# Mutating a minibinder against a Lysobacter terminase subunit

The target is a putative terminase small subunit from Lysobacter, possibly a single domain of it: MSSGFYSPEELSAHWRVPAKTLERWRTEGIGPRFCKIAGHVRYRHDDVEQFETASMRSSTTTPAQVSA

The starting binder has 92 residues: SEEERRARELVRELIERHARALREAAERGDREALIEAFRRIVEEAERLGISEEEALELLYDLIFEFHEEDRRLAEILMAAIAFYGREKAASQ

Backbone model:
Amino acid sequence: MSSGFYSPEELSAHWRVPAKTLERWRTEGIGPRFCKIAGHVRYRHDDVEQFETASMRSSTTTPAQVSA
Amino acid sequence: SEEERRARELVRELIERHARALREAAERGDREALIEAFRRIVEEAERLGISEEEALELLYDLIFEFHEEDRRLAEILMAAIAFYGREKAASQ
């Protein structure tokens, strides 16, 4: 049940980002992936970690934009 | 409000001033350098009279504009916010 998922409040505490801000990010389609389980928003632990590392490792588009 | 609009412009300028440091840290995968660059943005905002809480709230709004204009910077900023927050919680 709780293993491997954050509720919005748990992720908010983990990142120290207001839950209201996380809601806005979900609505706008930015930030980590999320799912709904029984109508409640949940963030998989792996998806949160992937978001953190993907943003860090230059795994964005090809480097051509950056070479200039 | 007008005051909020002006503070928002100041925070935007701080982000742009540090954007290269943020990008370089992210490209290297250097979490500590990313946190440091972000911390300096917050500290400079505070020196201008913008509290950390206010600066972060303005940044949350600015991220949507950056996402349209410079998606990579926006994603880097979101990661920086997350790591910055985790470090503060861990130091508790």
């Amino acid at each position: 049940m709780s293993s491997g998922f954050y509720s919005p409040e748990e992720l908010s505490a983990h990142w120290r980002v207001p839950a209201k801000t996380l809601e806005r990010w979900r609505t706008e389609g930015i930030g980590p992936r999320f799912c709904k389980i029984a109508g409640h928003v949940r963030y998989r632990h792996d998806d949160v970690e992937q978001f953190e590392t993907a943003s860090m490792r230059s795994s964005t588009t090809t480097p051509a934009q950056v070479s200039a | 409000s007008e005051e909020e609009r002006r503070a928002r412009e100041l925070v935007r300028e701080l982000i742009e001033r540090h954007a290269r440091a943020l990008r370089e840290a992210a490209e290297r995968g250097d979490r500590e350098a990313l946190i440091e660059a972000f911390r300096r943005i917050v500290e400079e905002a505070e020196r201008l009279g913008i509290s950390e809480e206010e600066a972060l709230e303005l940044l949350y709004d600015l991220i949507f504009e950056f996402h349209e204009e410079d998606r990579r910077l926006a994603e880097i900023l979101m990661a920086a916010i997350a790591f910055y927050g985790r470090e503060k919680a861990a130091s508790q």

The target site combines nonpolar side chains (Trp15, Trp25, Ile30, Phe51 and Met56) with polar and charged ones, including Arg16, Arg24, Glu52 and Ser55. From the binder's third helix, Phe64 rests against target Trp25 and Ile30, while Asp61 forms a salt bridge with target Arg24. The binder's fourth helix runs from Met78, against target Phe51, to Ala89, against target Arg16.

All structures and binding outcomes here are computational estimates, and none has been measured. Each mutant is compared with the parent sequence, meaning the best design up to that point.

## Glu27→Met and Ile63→Tyr

Q: Is predicted binding worse or better with Glu27→Met and Ile63→Tyr?

A: Far worse. In the parent sequence, binder Glu27 in helix 1 has a backbone hydrogen bond with target Ser58, and Ile63 in helix 3 grazes target Trp25 and Ile30. The mutant cannot be placed reliably on the target, so its contacts are unknown. A bulky tyrosine may crowd the interface, but the two effects cannot be separated. Both mutations are dropped.

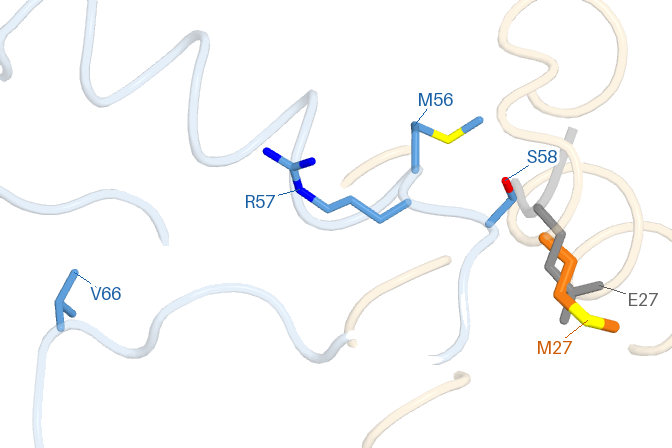
Glu27→Met near target Met56, Arg57 and Ser58, with the old side chain gray, the new one orange and target residues blue. In every panel, a dashed line is a polar contact in that particular model; only those that persist from model to model count as bonds in the text.

## Met78→Phe

Q: What is the predicted consequence of Met78→Phe for target engagement?

A: Probably weaker engagement. Binder Met78 lies against target Trp25, Ile30 and Phe51, and the mutant yields no dependable model of the complex. Phenylalanine is suitably nonpolar, but its rigid ring may not fit among the neighbours it has in this parent sequence. The mutation is not kept.

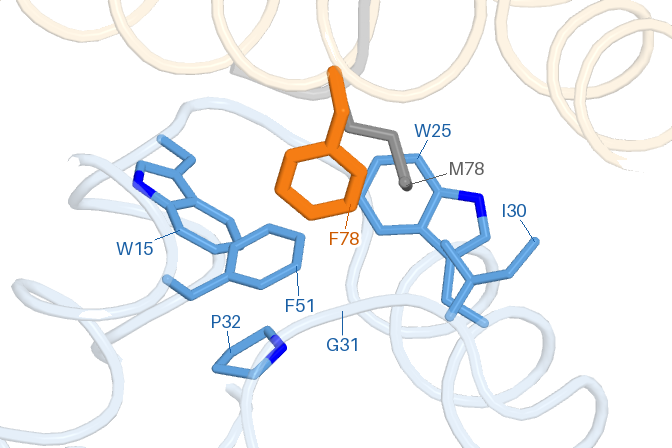
Met78→Phe among target Trp15, Trp25, Ile30 and Phe51.

## Met78→His and Phe83→Leu

Q: What happens to affinity when Met78→His and Phe83→Leu enter the binder?

A: Predicted affinity falls sharply. Binder Met78 covers target Trp25, Ile30 and Phe51, while Phe83, further along helix 4, covers target Glu52 and Met56. How the mutant would sit is uncertain. Histidine brings polar atoms to an oily patch and leucine offers less surface than phenylalanine, so either could contribute. Neither is retained.

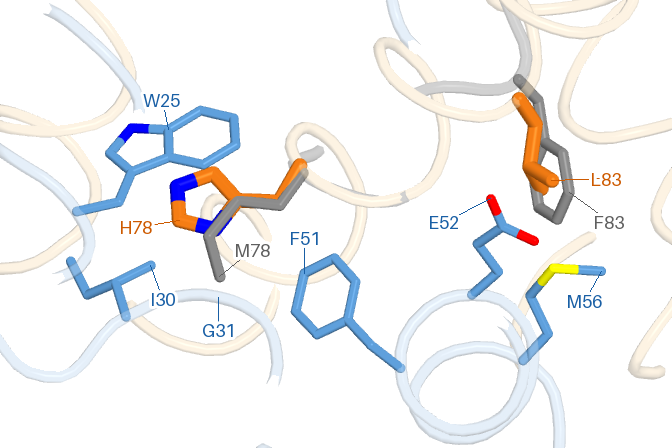
Met78→His and Phe83→Leu with target Trp25, Ile30, Phe51, Glu52 and Met56.

## Phe64→His

Q: Would Phe64→His likely compromise the binder's hold on the target?

A: Yes, the hold is predicted to weaken. Binder Phe64 nestles against target Arg24, Trp25, Glu28 and Ile30, and no trustworthy arrangement emerges with histidine. The more polar ring plausibly makes a poor partner for the target's tryptophan and isoleucine. The parent sequence stands.

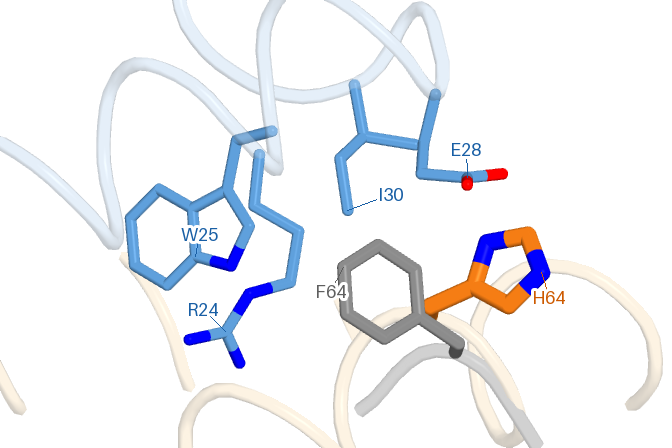
Phe64→His beside target Arg24, Trp25, Glu28 and Ile30.

## Glu75→Gln

Q: Is binding lost with Glu75→Gln?

A: No, it is predicted to be preserved. Binder Glu75 in helix 4 only brushes target Ser55, whereas Gln75 makes a backbone hydrogen bond with it. Removing the charge and adding this bond brings no clear benefit, perhaps because water is an equally good partner. Glu75 stays.

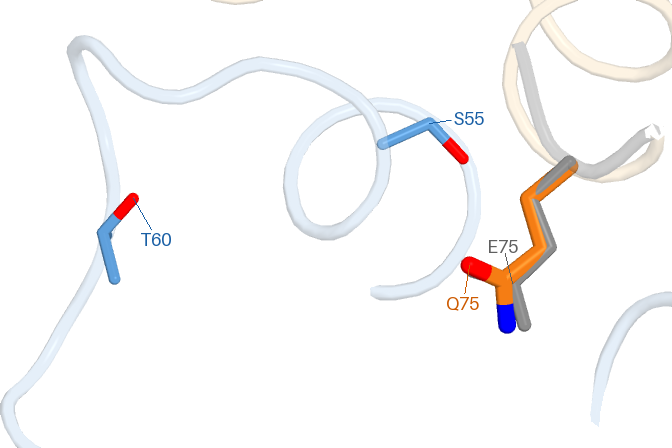
Glu75→Gln near target Ser55 and Thr60.

## Ala79→Gln

Q: Where does the Ala79→Gln mutant land relative to the parent sequence?

A: Below it in predicted binding. Binder Ala79 in helix 4 makes slight contact with target Ser55, and the mutant's position on the target is unresolved. Glutamine is much longer than alanine and may lack room here. It is discarded.

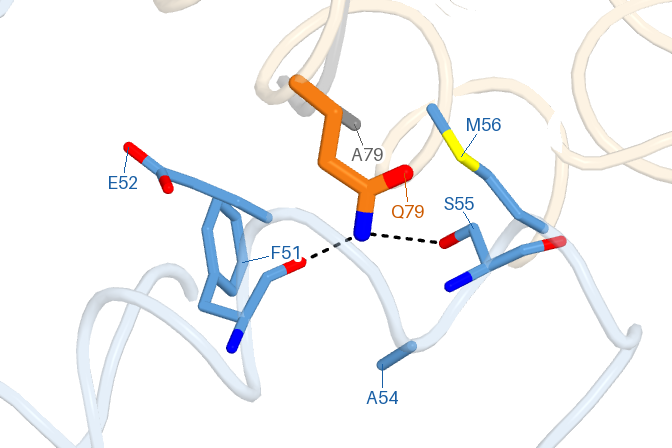
Ala79→Gln with target Phe51, Glu52, Ser55 and Met56.

## Asp30→Thr and Ile81→Val

Q: Do Asp30→Thr and Ile81→Val make modelled binding worse or better?

A: Worse. Binder residue 30, in a loop, skims target Met56 both before and after. Residue 81, in helix 4, likewise keeps its faint contact with target Trp15 and Val17. These contacts do not explain the decline or assign it to either mutation, and both are left behind.

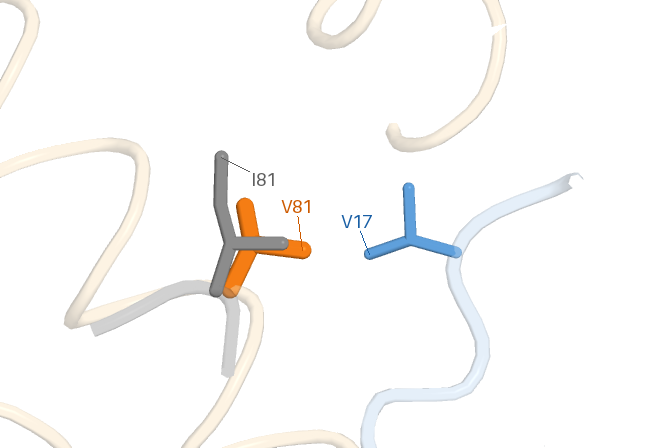
Ile81→Val near target Val17.

## Lys88→Asp

Q: What consequence is expected from Lys88→Asp for target engagement?

A: Weaker engagement is expected. Binder Lys88, late in helix 4, hardly reaches target Arg16, while the negatively charged Asp88 forms a salt bridge with it. However, binder Arg86 loses its packing against target Trp15, as does binder Ala89 against target Arg16. Those losses may outweigh the new charge pair, so Lys88 remains.

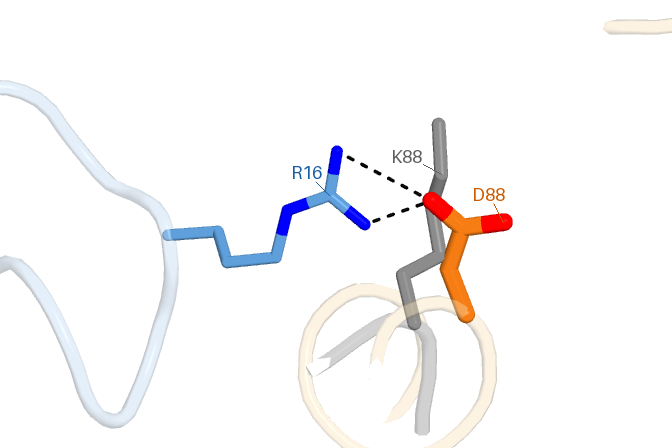
Lys88→Asp beside target Arg16.

## Gly85→Gln

Q: How does affinity respond when Gly85→Gln is introduced?

A: Computed affinity falls. Binder Gly85 in helix 4 lightly touches target His14, Trp15 and Arg16. Gln85 lies against that arginine and hydrogen-bonds to its backbone, and binder Met78 gains contact with target Gly31. The added contacts do not account for the result, though fitting a long side chain where there was none may carry a cost. Gly85 is kept.

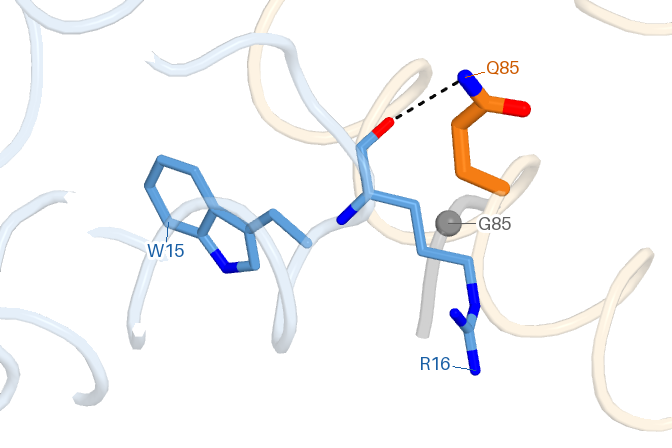
Gly85→Gln with target Trp15 and Arg16.

## Asp30→Leu and His67→Tyr

Q: Are Asp30→Leu and His67→Tyr likely to loosen the binder's hold?

A: Unlikely; the predicted hold stays about the same. Binder Leu30, like the aspartate, scarcely meets target Met56. In helix 3, Tyr67 leans on target Ile30 as histidine does, which suggests that either ring can serve. The parent sequence is unchanged.

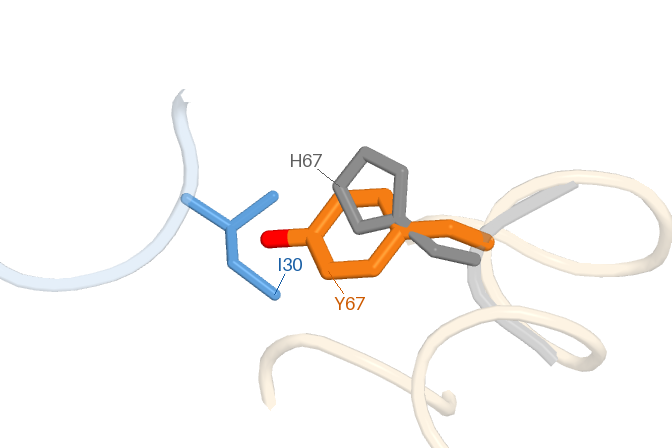
His67→Tyr beside target Ile30.

## Ala89→Asn

Q: Does Ala89→Asn cost the design any binding?

A: No, binding is predicted to improve. Binder Ala89, near the end of helix 4, simply rests on target Arg16. Asn89 preserves that contact and adds hydrogen bonds to Arg16 and to the backbone of target Ala13 and His14. Binder Lys88 also settles against the arginine. A short amide that both donates and accepts hydrogen bonds seems well suited to this spot, where a target helix gives way to a loop. Asn89 joins the parent sequence.

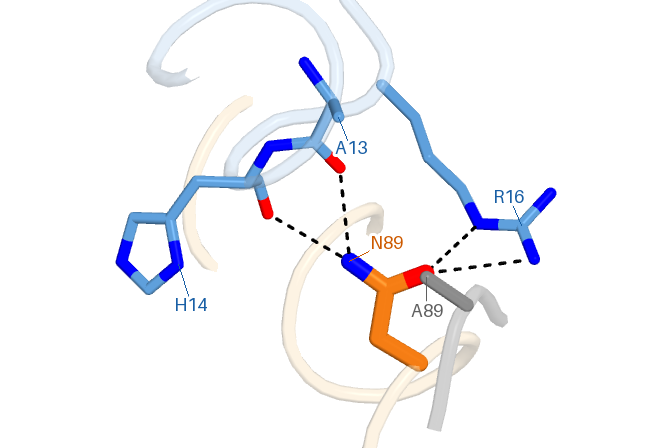
Ala89→Asn with target Ala13, His14 and Arg16.

## Ile63→Val

Q: Where does Ile63→Val place the mutant against the parent sequence?

A: On par in predicted binding. Binder Ile63 grazes target Trp25 and Ile30, and the shorter valine grazes only Ile30. The missing carbon apparently contributes little in this setting. Ile63 is retained.

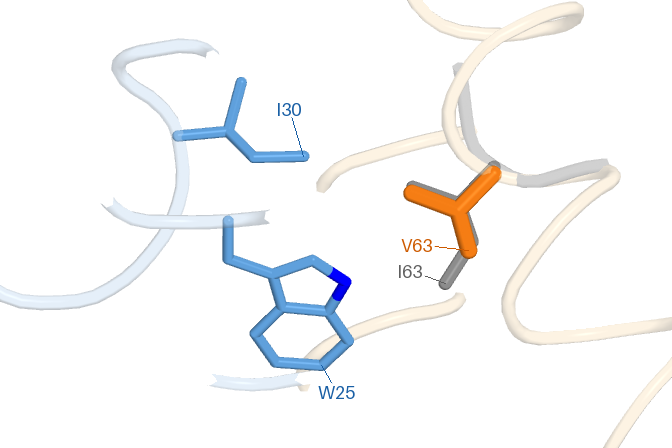
Ile63→Val near target Trp25 and Ile30.

## Met78→Leu

Q: Is computed binding better or worse with Met78→Leu?

A: Far worse. Binder Leu78 meets target Trp25, Ile30 and Phe51 just as methionine does, so the contacts leave the large drop unexplained. Leucine branches and has a shorter reach, which suggests that shape matters here as well as nonpolar character. The mutation is dropped.

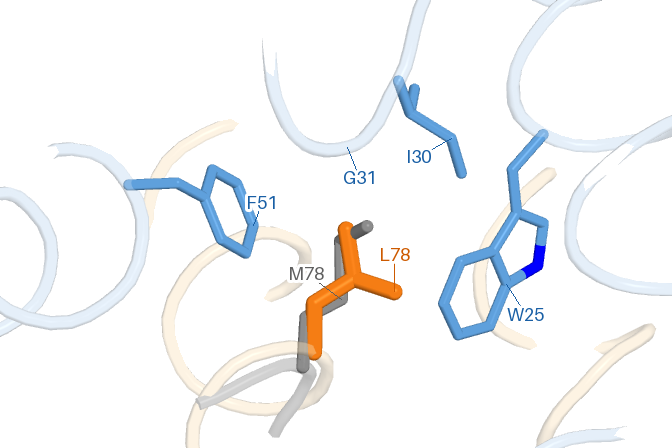
Met78→Leu among target Trp25, Ile30, Gly31 and Phe51.

## Leu34→Val

Q: What is Leu34→Val predicted to do to target engagement?

A: Probably little or nothing. Binder residue 34 in helix 2 sits against target Met56 as either leucine or valine. The flexible methionine may adapt to both nonpolar partners. With no clear gain, Leu34 stays.

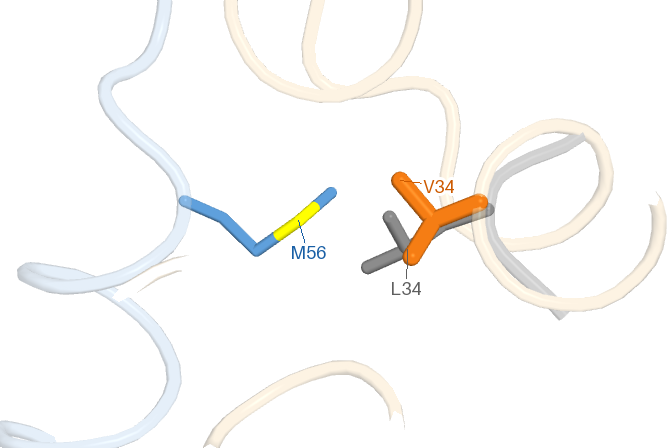
Leu34→Val beside target Met56.

## Ala79→Ser

Q: What happens to affinity when the binder receives Ala79→Ser?

A: Predicted affinity rises. Binder Ala79 has only marginal contact with target Glu52, Ser55 and Met56. Ser79 hydrogen-bonds to the backbone of target Glu52 and to target Ser55. Serine adds just a hydroxyl, so it plausibly reaches these polar partners in a space too tight for the glutamine tried earlier. Ser79 is carried forward with Asn89.

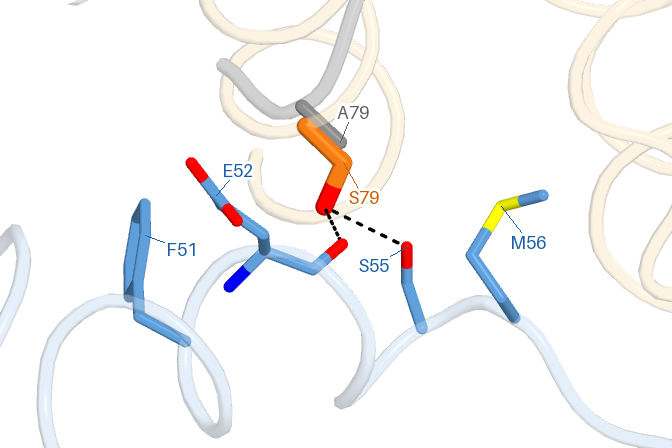
Ala79→Ser with target Phe51, Glu52, Ser55 and Met56.

## Glu27→Lys

Q: Would Glu27→Lys be likely to weaken the hold on the target?

A: Unlikely; the modelled hold is about the same. In this parent sequence, binder Glu27 only brushes target Arg57 and Ser58, and Lys27 brushes target Ser58 and Ser59. A hydrogen bond between the backbones of binder Ala26 and target Arg57 disappears. Tolerance of both that loss and a reversed charge suggests that this edge contributes little. Glu27 remains.

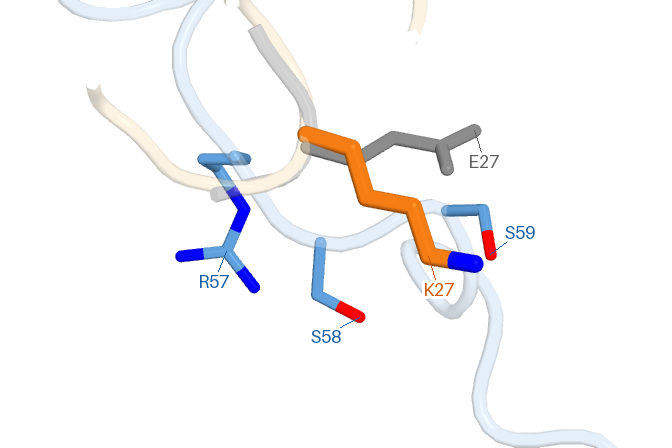
Glu27→Lys near target Arg57, Ser58 and Ser59.

## Phe64→Ile and Met78→Phe

Q: Is binding lost with Phe64→Ile and Met78→Phe together?

A: No, the prediction is a gain. Binder Ile64 keeps the contacts of Phe64 with target Arg24, Glu28 and Ile30 but gives up Trp25. Binder Phe78 retains methionine's contacts with target Trp25, Ile30 and Phe51 and adds Gly31. Meanwhile, binder Tyr60 and Ile63 close against target Trp25, and Tyr60 gains a backbone hydrogen bond with it.

Met78→Phe alone lowers predicted binding in the starting design, so a smaller residue at 64 may make room for the ring at 78. That is an inference, since Ile64 is never tested alone and the parent sequence has also acquired Ser79 and Asn89. Both mutations are adopted.

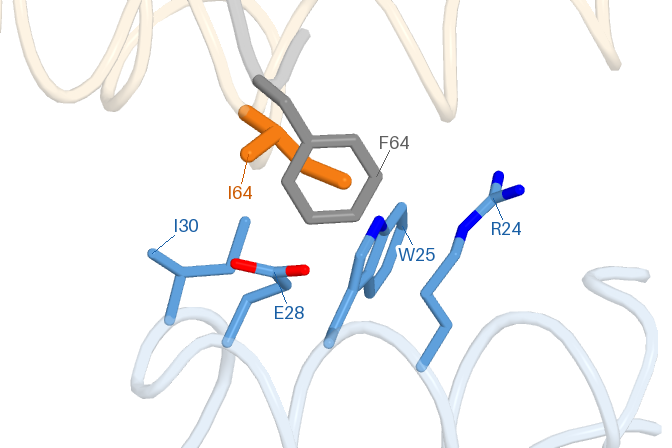
Phe64→Ile beside target Arg24, Trp25, Glu28 and Ile30.

## Arg28→Phe

Q: Where does the Arg28→Phe mutant stand relative to the parent sequence?

A: Level with it in computed binding. Binder Arg28 in helix 1 has a glancing contact with target Arg57, and Phe28 has one with target Ser59. The ring seems to find no nonpolar surface to cover, and it is not adopted.

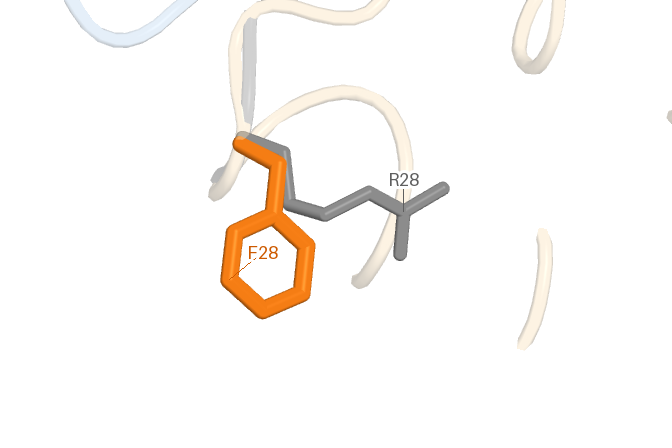
Arg28→Phe, with no target residue close enough to be drawn.

## The resulting design

The best design carries Phe64→Ile, Met78→Phe, Ala79→Ser and Ala89→Asn: SEEERRARELVRELIERHARALREAAERGDREALIEAFRRIVEEAERLGISEEEALELLYDLIIEFHEEDRRLAEILFSAIAFYGREKNASQ

Its predicted binding is far better than that of the starting binder, and its interface is modelled with confidence.

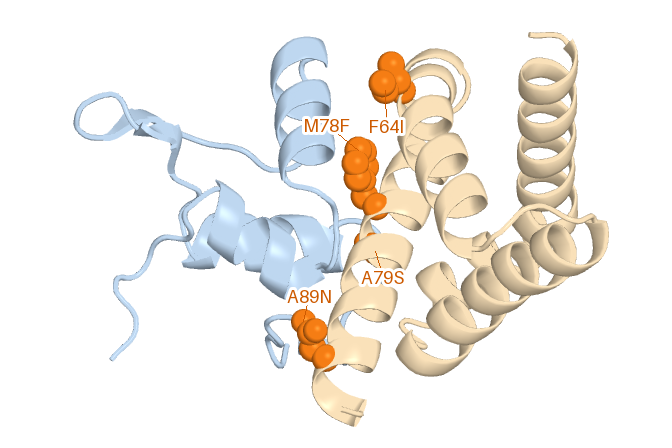
The final complex, with the target pale blue, the binder pale orange and side chains that differ from the start as orange spheres.

## What this target wants from a binder

The predictions favor a closely fitted nonpolar surface over target Trp25, Ile30 and Phe51. Binder Ile64 and Phe78 supply it as a pair, supported by Tyr60, Ile63, His67 and Ile81. Around this core, the best model retains salt bridges from binder Asp61 to target Arg24 and from binder Arg86 to target Glu52, with binder Phe83 against target Met56. No mutant isolates the worth of those surrounding contacts.

The predictions also favor short polar side chains that reach the target's backbone: serine at binder position 79, beside target Glu52 and Ser55, and asparagine at 89, beside target Ala13, His14 and Arg16. Single mutations at binder positions 27, 28, 34, 63 and 75 make little predicted difference.

They disfavor histidine at binder position 64, leucine at 78, glutamine at 79 or 85, and aspartate at 88, as well as phenylalanine at 78 introduced alone into the starting design. Positions 64 and 78 are best chosen together, and a new hydrogen bond or salt bridge is best judged alongside the room it needs and the packing it displaces.